# Side-chain preferences of a minibinder against an MSMEG_0570 family protein

The surface covered by the binder combined helical, loop and strand residues of a bacterial MSMEG_0570 family nitrogen starvation response protein. It presented a patch of nonpolar side chains, a stretch of exposed backbone and several charged groups. All structures and binding outcomes described here came from prediction, and none was measured.

Target sequence: MPEIYFHVRWPDGVTQRCYSPSTVVEDYLVAGREYELTDFVERSRTALGIAGERVKEKFGFYCTGASDQLAQIERTAVVYAAADGAKVTVESLVNADGSRR

Starting sequence of the 73-residue minibinder: SVERDFKRFLRRMKRRHPEIFGDKYEEFAKLPAEEGAKAMYKRTEEFFAANGPTSAAKEAERQIHRFGAANLD

This is the structural model for those sequences.
């Protein structure tokens, strides 16, 4: 059950280190790729939802870290929602030890 | 051994997160490592329910996942 982190850059250059309790996020986000804002949020919601369910299957409880990370992403995305063509860049996906995926 | 590693991990978590595990050490130390890790995870989720997703509780959850991945899978 390996965790992974995805580092994102928001449209104004602000960066965020995002947590997933499962590497499933690699199926939805590609390092070095730029996404439309709504597409990024949808991909993140899907990936973090699956990741949280995998934790629930293993430990019996849904992962609060996953749901809180998604809530943070959704709150931050609202800041940029009025900007047409807003883009989010996935800069890297890394292991817990900092090594790149 | 995994059982000795678990007791060391539990002691570290009690020290780092006394608000979550301070009164649970004796109870959880009696458990086999796999059962103990699940009990710690359950305690962390109960703490989230009572207190919200504090930074300390999120870190505790991550450490328990790491212990499980390294030692129980």
């Amino acid at each position: 059950m390996p965790e992974i982190y995805f580092h994102v850059r928001w449209p104004d250059g602000v960066t965020q280190r995002c947590y997933s309790p499962s590497t499933v996020v690699e199926d939805y986000l590609v390092a070095g790729r730029e996404y439309e804002l709504t597409d990024f949020v949808e991909r993140s919601r899907t990936a973090l939802g699956i990741a949280g369910e995998r934790v629930k299957e293993k430990f019996g409880f849904y992962c609060t870290g996953a749901s809180d990370q998604l809530a943070q992403i959704e709150r931050t995305a609202v800041v940029y929602a009025a900007a047409d063509g807003a883009k989010v860049t996935v800069e890297s996906l890394v292991n817990a030890d900092g090594s790149r995926r | 051994s995994v059982e000795r590693d678990f007791k060391r991990f539990l002691r570290r978590m009690k020290r780092r997160h006394p608000e979550i595990f301070g009164d649970k050490y004796e109870e959880f130390a009696k458990l086999p490592a796999e059962e103990g890790a699940k009990a710690m995870y359950k305690r962390t989720e109960e703490f989230f329910a009572a207190n919200g997703p504090t930074s300390a509780a999120k870190e505790a959850e991550r450490q328990i996942h790491r212990f499980g991945a390294a030692n129980l899978d």

In the starting model, the binder's third helix lay against target Val55, Phe59, Phe61 and Thr64. Its fourth helix shared part of that surface and also reached target Met1, Glu3, Tyr19, Gly65 and Asp68. Each variant carried a single binder mutation and was compared with the current lead, the best design up to that point. The starting design was the first lead.

## 1. Pro53Phe

Binder Pro53, in the loop between the third and fourth helices, rested against target Asp68. Carrying Pro53Phe, the binder was predicted to bind worse than the current lead. The variant could not be placed reliably on the target, but the rigidity of proline may have helped to shape the loop.

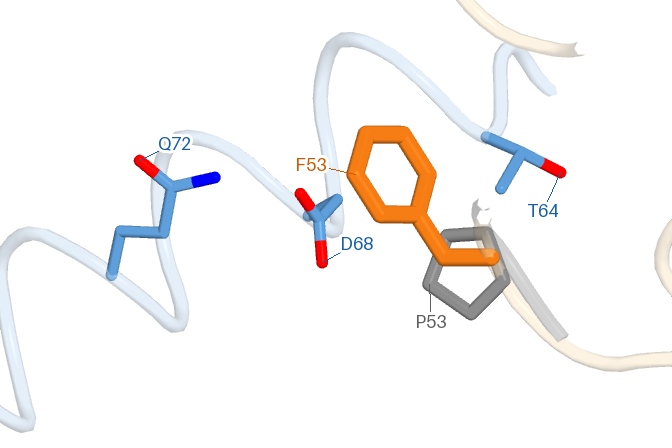
Pro53Phe overlaid on the earlier design's pose, with the old side chain in gray, the new one in orange, and target Thr64, Asp68 and Gln72 in blue. Throughout, dashed lines are the polar contacts of just the one model drawn; the description keeps to bonds found in a majority of the models.

## 2. Arg62Phe

Binder Arg62, on the fourth helix, lay against target Tyr19 and near the like charge of target Arg17. Built from the current lead, the Arg62Phe variant was predicted to be much the weaker binder. Its contacts were uncertain. Any relief of charge repulsion was apparently outweighed by exchanging a flexible, polar side chain for a rigid ring.

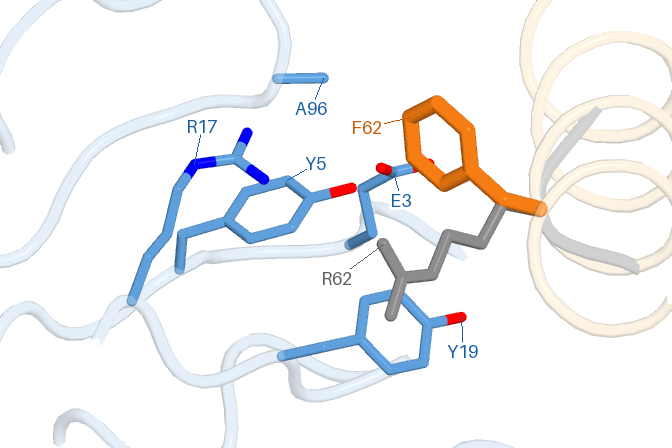
Arg62Phe overlaid on the earlier design's pose, near target Glu3, Arg17 and Tyr19.

## 3. Glu61Ser

From the fourth helix, binder Glu61 formed hydrogen bonds to the backbone of target Thr64 and Gly65. With Glu61Ser, the modelled complex appeared less stable than that of the current lead. No dependable arrangement emerged, though serine was plausibly too short to reach that backbone.

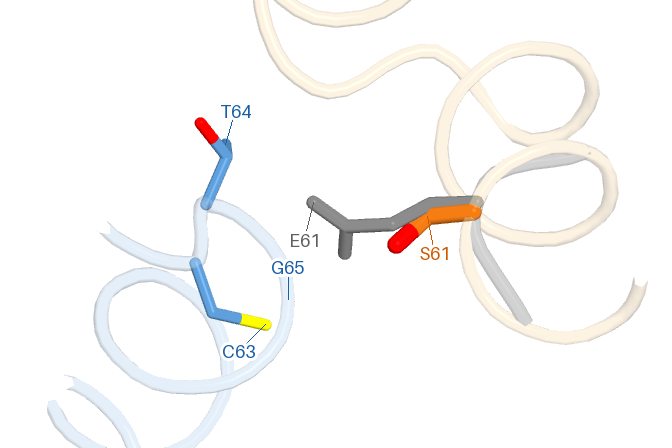
Glu61Ser overlaid on the earlier design's pose, beside target Cys63, Thr64 and Gly65.

## 4. Glu61Leu

Glu61Leu put a nonpolar side chain in place of the same glutamate, the partner of target Thr64 and Gly65. The predicted affinity trailed that of the current lead. The binding geometry was unresolved, but a leucine side chain cannot accept hydrogen bonds, which may account for the loss.

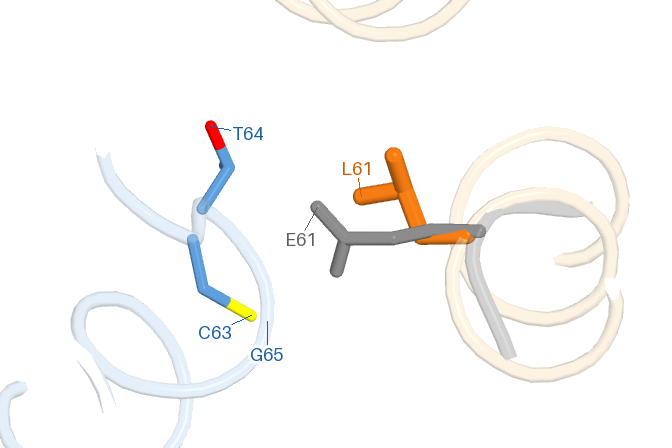
Glu61Leu beside target Cys63, Thr64 and Gly65.

## 5. Glu61Asn

Glu61Asn substituted a shorter, neutral amide for the carboxylate that bonded to target Thr64 and Gly65. The prediction read as a probable loss in affinity. The binder's position was again uncertain. Polarity alone seemed insufficient, suggesting a need for the reach of glutamate, its charge, or both.

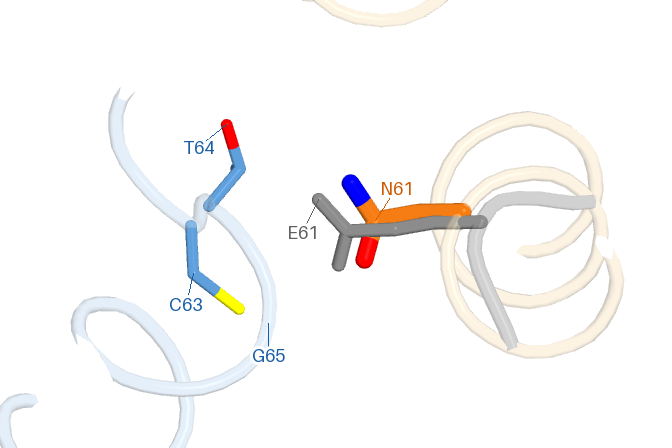
Glu61Asn with target Cys63, Thr64 and Gly65.

## 6. Lys42Met

Binder Lys42, on the third helix, leaned on target Phe61. For the Lys42Met variant, the computed strength of binding shrank relative to the current lead. Methionine ordinarily suits an aromatic neighbour, and without a trustworthy model of the complex the result remained unexplained.

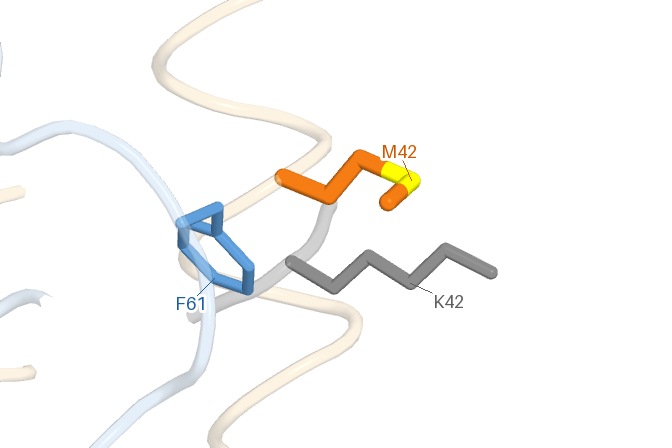
Lys42Met next to target Phe61.

## 7. His65Ile

Binder His65, on the fourth helix, sat among target Met1, Val55 and Phe59. Carrying His65Ile, the binder was predicted to bind far better than the current lead. Ile65 lay against target Val55 and Phe59, while binder Tyr41 gained a hydrogen bond to the backbone of target Phe61. A compact hydrocarbon probably matched this nonpolar patch better than a polar imidazole, and may have let the neighbouring helix settle. The variant became the current lead.

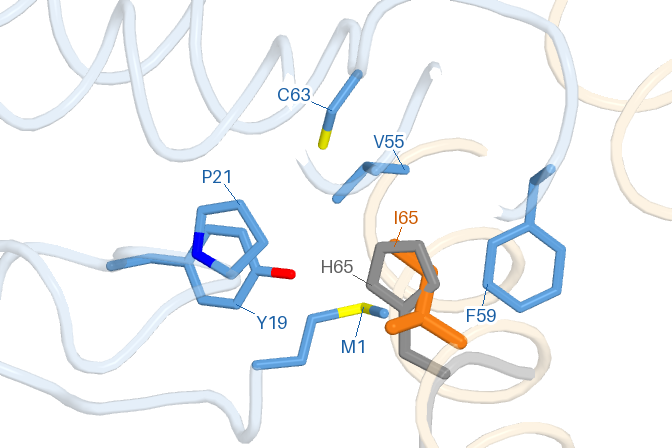
His65Ile among target Met1, Val55 and Phe59.

## 8. Phe48Ile

Binder Phe48, on the third helix, covered target Thr64. The Phe48Ile variant, built from the current lead with His65Ile in place, was computed to be by far the weaker binder. It had no well-defined placement on the target. A smaller, branched side chain perhaps could not supply the broad face of the ring.

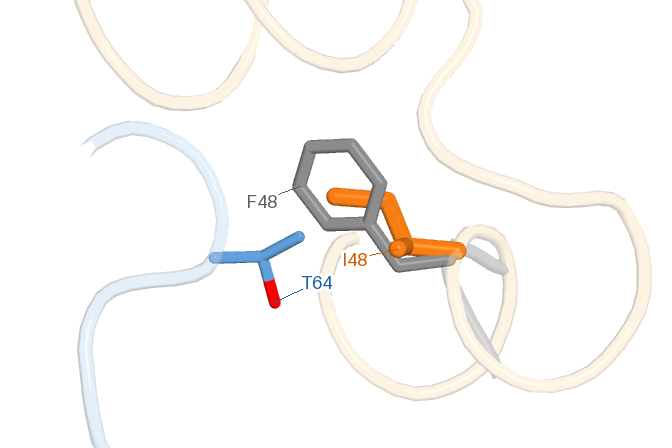
Phe48Ile overlaid on the earlier design's pose, next to target Thr64.

## 9. Lys58Leu

Binder Lys58, on the fourth helix, formed a salt bridge with target Asp68. With Lys58Leu, the modelled complex appeared more stable than that of the current lead. Leu58 fitted against target Thr64 and Asp68. Elsewhere, binder Lys38 regained contact with target Phe59, binder Ile65 reached target Met1, and binder Tyr41 added a hydrogen bond to the backbone of target Tyr62. Close packing was apparently worth more here than the ion pair. The current lead now carried Lys58Leu + His65Ile.

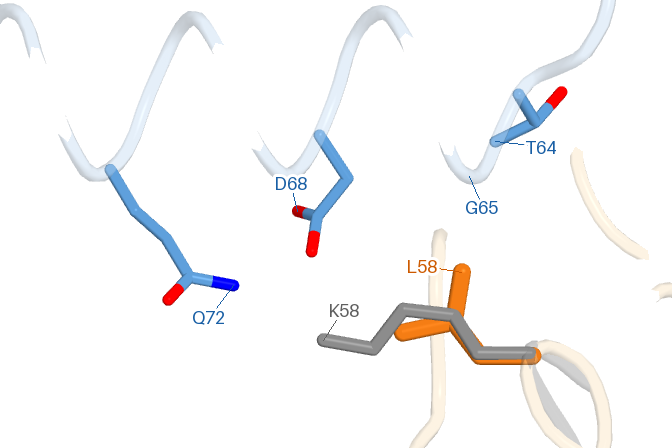
Lys58Leu near target Thr64, Gly65, Asp68 and Gln72.

## 10. Glu61Tyr

In the current lead, binder Glu61 touched target Cys63 and Thr64 and still bonded to the backbone of Thr64 and Gly65. The predicted affinity conferred by Glu61Tyr fell far behind that of the lead. No reliable complex was obtained. The bulky ring probably could neither fit the site nor reproduce the hydrogen bonding of the carboxylate.

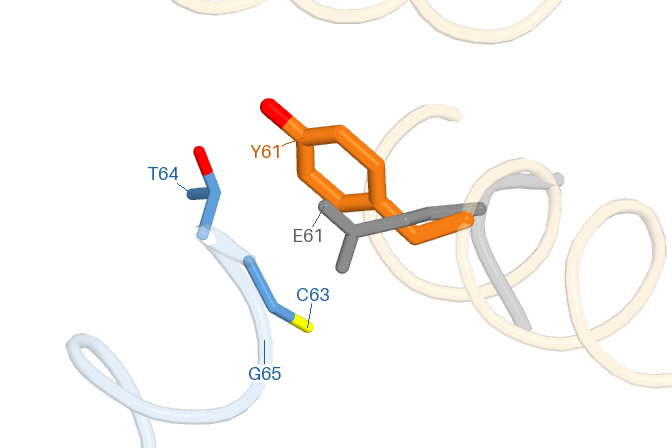
Glu61Tyr overlaid on the earlier design's pose, beside target Cys63, Thr64 and Gly65.

## 11. Arg62Phe

Arg62Phe was next made in the Lys58Leu + His65Ile background, where the arginine still lay on target Tyr19 and near target Arg17. The calculation pointed to a large loss in affinity against the current lead. The new contacts could not be assigned, but the similar result in both backgrounds suggested that phenylalanine suited this position poorly.

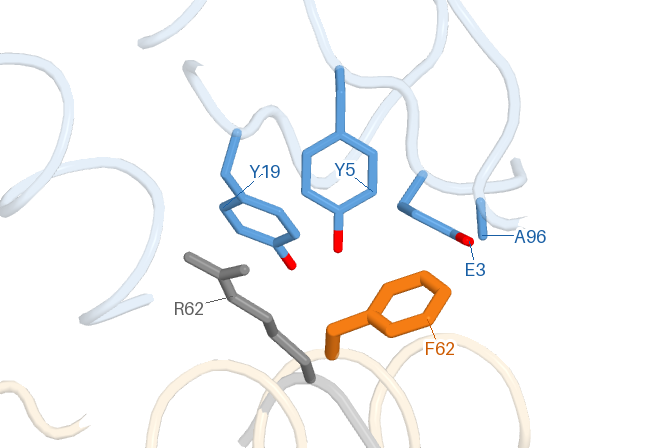
Arg62Phe with target Glu3, Tyr5, Tyr19 and Ala96.

## 12. Glu45Met

Binder Glu45, on the third helix, touched target Phe61 and formed a hydrogen bond with target Thr64. For the Glu45Met variant, the predicted strength of binding persisted at about the level of the current lead, which was retained. Met45 kept only the contact with Phe61. Binder Tyr41 lost its hydrogen bonds to the target backbone, and binder Arg62 was no longer close to target Arg17. Nonpolar packing and reduced repulsion may have offset the lost bonds.

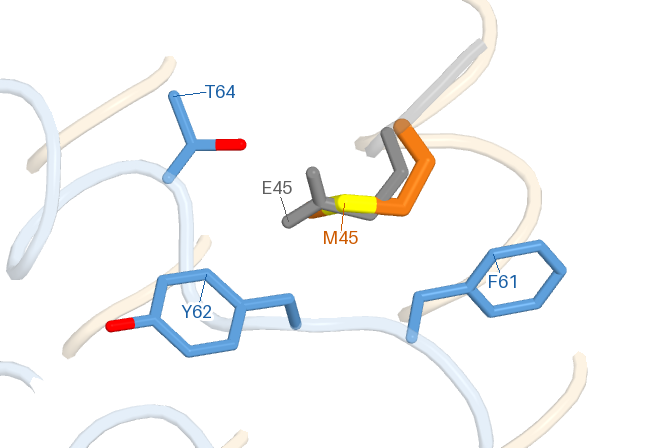
Glu45Met near target Phe61, Tyr62 and Thr64.

## 13. Gly22Arg

Binder Gly22, on the second helix, had no consistent contact with the target. Carrying Gly22Arg, the binder was expected to bind much like the current lead. Arginine likewise found no lasting partner on the target, presumably because the position lay away from the interface. The mutation was not carried forward.

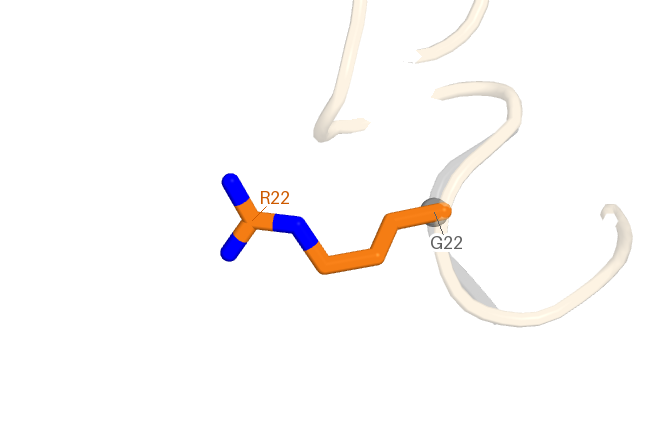
Gly22Arg, with no target residue near enough to be drawn.

## 14. Ile65Trp

Binder Ile65 lay against target Met1 and Val55 in the current lead. Built from that design, the Ile65Trp variant was predicted to be a far weaker binder. Trp65 contacted target Val55, Lys58 and Phe59 and formed a hydrogen bond to the backbone of target Pro21. However, binder Lys38 left target Phe59, and binder Tyr41 lost its hydrogen bonds to the target backbone. The large indole seemed to make its own contacts at the expense of the third helix.

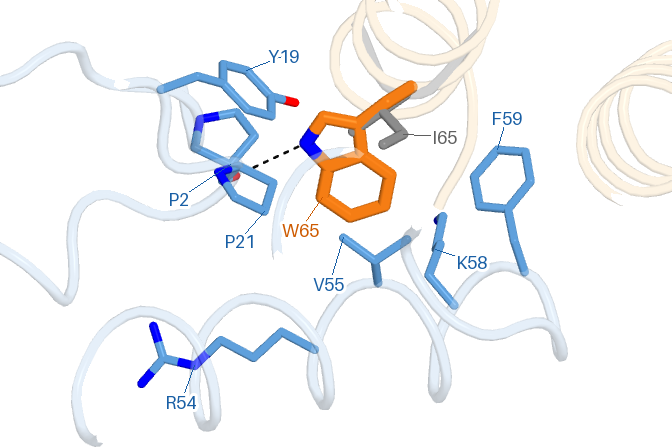
Ile65Trp among target Pro21, Val55, Lys58 and Phe59.

## 15. Tyr41Trp

Binder Tyr41, on the third helix, nestled against target Val55, Phe59 and Phe61 and bonded to the backbone of target Phe61 and Tyr62. With Tyr41Trp, the modelled complex appeared less stable than that of the current lead. Trp41 kept the nonpolar contacts but not the hydrogen bonds. Binder Lys38 shifted from target Phe59 to Phe61, binder Glu45 lost its bond to target Thr64, and binder Arg62 drew away from target Arg17. The tyrosine hydroxyl had probably helped to hold this helix in register.

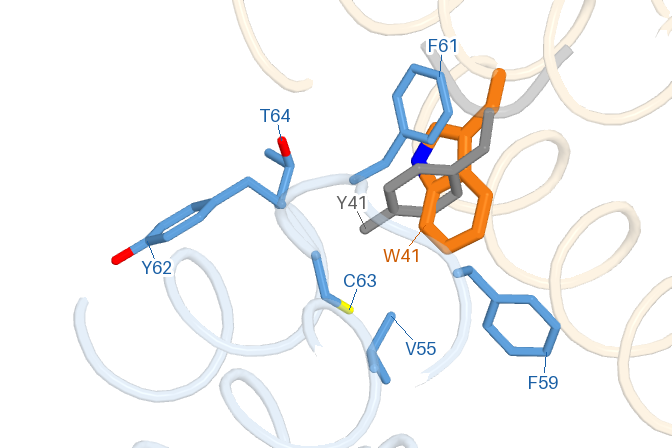
Tyr41Trp against target Val55, Phe59, Phe61 and Tyr62.

## 16. Phe48Thr

Phe48Thr replaced the binder ring covering target Thr64 with a small polar side chain. The computed affinity trailed that of the current lead. Thr48 still touched Thr64, but binder Tyr41 lost its bond to the backbone of target Phe61, and binder Pro53 parted from target Asp68. Taken with Phe48Ile, this suggested that the bulk of the ring supported the surrounding interface.

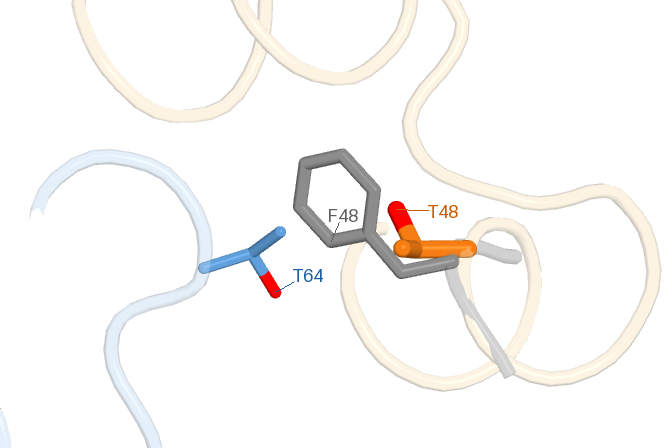
Phe48Thr next to target Thr64.

## 17. Lys38Phe

Binder Lys38, on the third helix, lay along target Phe59. For Lys38Phe, the prediction indicated a large drop in affinity from the current lead. Phe38 kept the contact with Phe59, while binder Tyr41 lost its hydrogen bond to the backbone of target Phe61. This modest change did not explain the size of the effect.

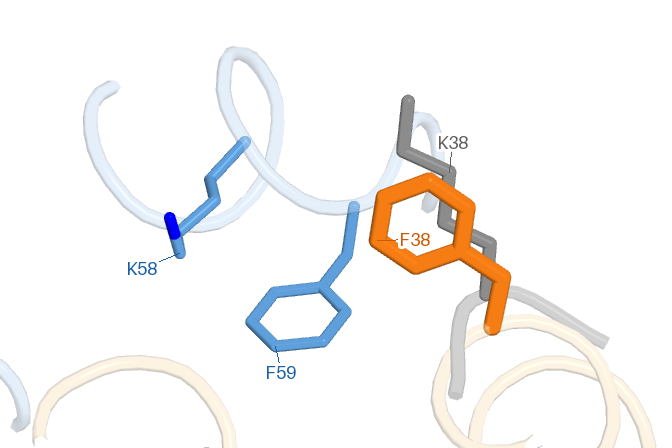
Lys38Phe beside target Lys58 and Phe59.

## 18. Glu61Asn

Glu61Asn was also made in the Lys58Leu + His65Ile background, where the glutamate touched target Cys63 and Thr64 and bonded to the backbone of Thr64 and Gly65. For this variant, the predicted strength of binding declined relative to the current lead. Asn61 only grazed target Cys63 and Gly65. Binder Glu45 gained a bond to the backbone of target Thr64, and binder Arg62 moved away from target Arg17, but these changes apparently did not make up for the shorter reach of asparagine.

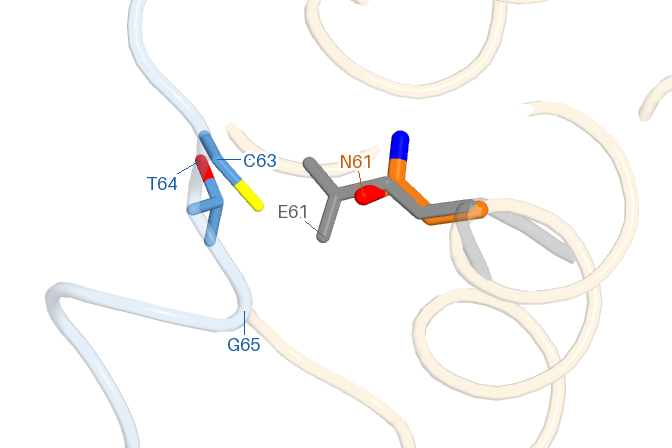
Glu61Asn near target Cys63, Thr64 and Gly65.

## The best design and the preferences of the target

The best design of the series carried Lys58Leu + His65Ile and was predicted to bind far better than the starting design.

Final sequence: SVERDFKRFLRRMKRRHPEIFGDKYEEFAKLPAEEGAKAMYKRTEEFFAANGPTSAALEAERQIIRFGAANLD

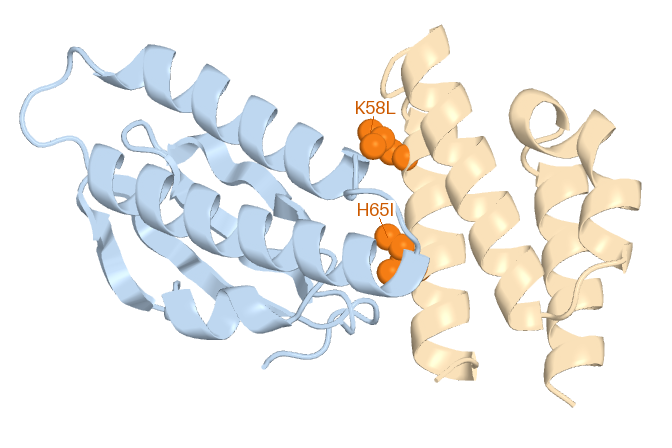
The whole final complex, with the target in pale blue, the binder in pale orange, and the side chains of Lys58Leu + His65Ile as orange spheres.

The predictions favored compact nonpolar side chains at two sites on the binder's fourth helix: isoleucine at position 65, against target Met1 and Val55, and leucine at position 58, against target Thr64 and Asp68. They also favored side chains able to reach the exposed backbone of the target loop. Binder Glu61, bonded to target Thr64 and Gly65, outranked every replacement tried. Binder Tyr41 combined packing against the nonpolar patch with hydrogen bonds to target Phe61 and Tyr62.

Around these positions, the models favored keeping binder Phe48 over target Thr64, binder Pro53 beside target Asp68, and the long, flexible binder residues Lys38, Lys42 and Arg62 along target Phe59, Phe61 and Tyr19, respectively. Binder position 45 tolerated methionine, and position 22 tolerated arginine. Added bulk or hydrophobicity was no general route to higher predicted affinity. The changes to avoid were tryptophan at binder position 41 or 65, phenylalanine at 38, 53 or 62, methionine at 42, smaller side chains at 48, and loss of the glutamate at 61.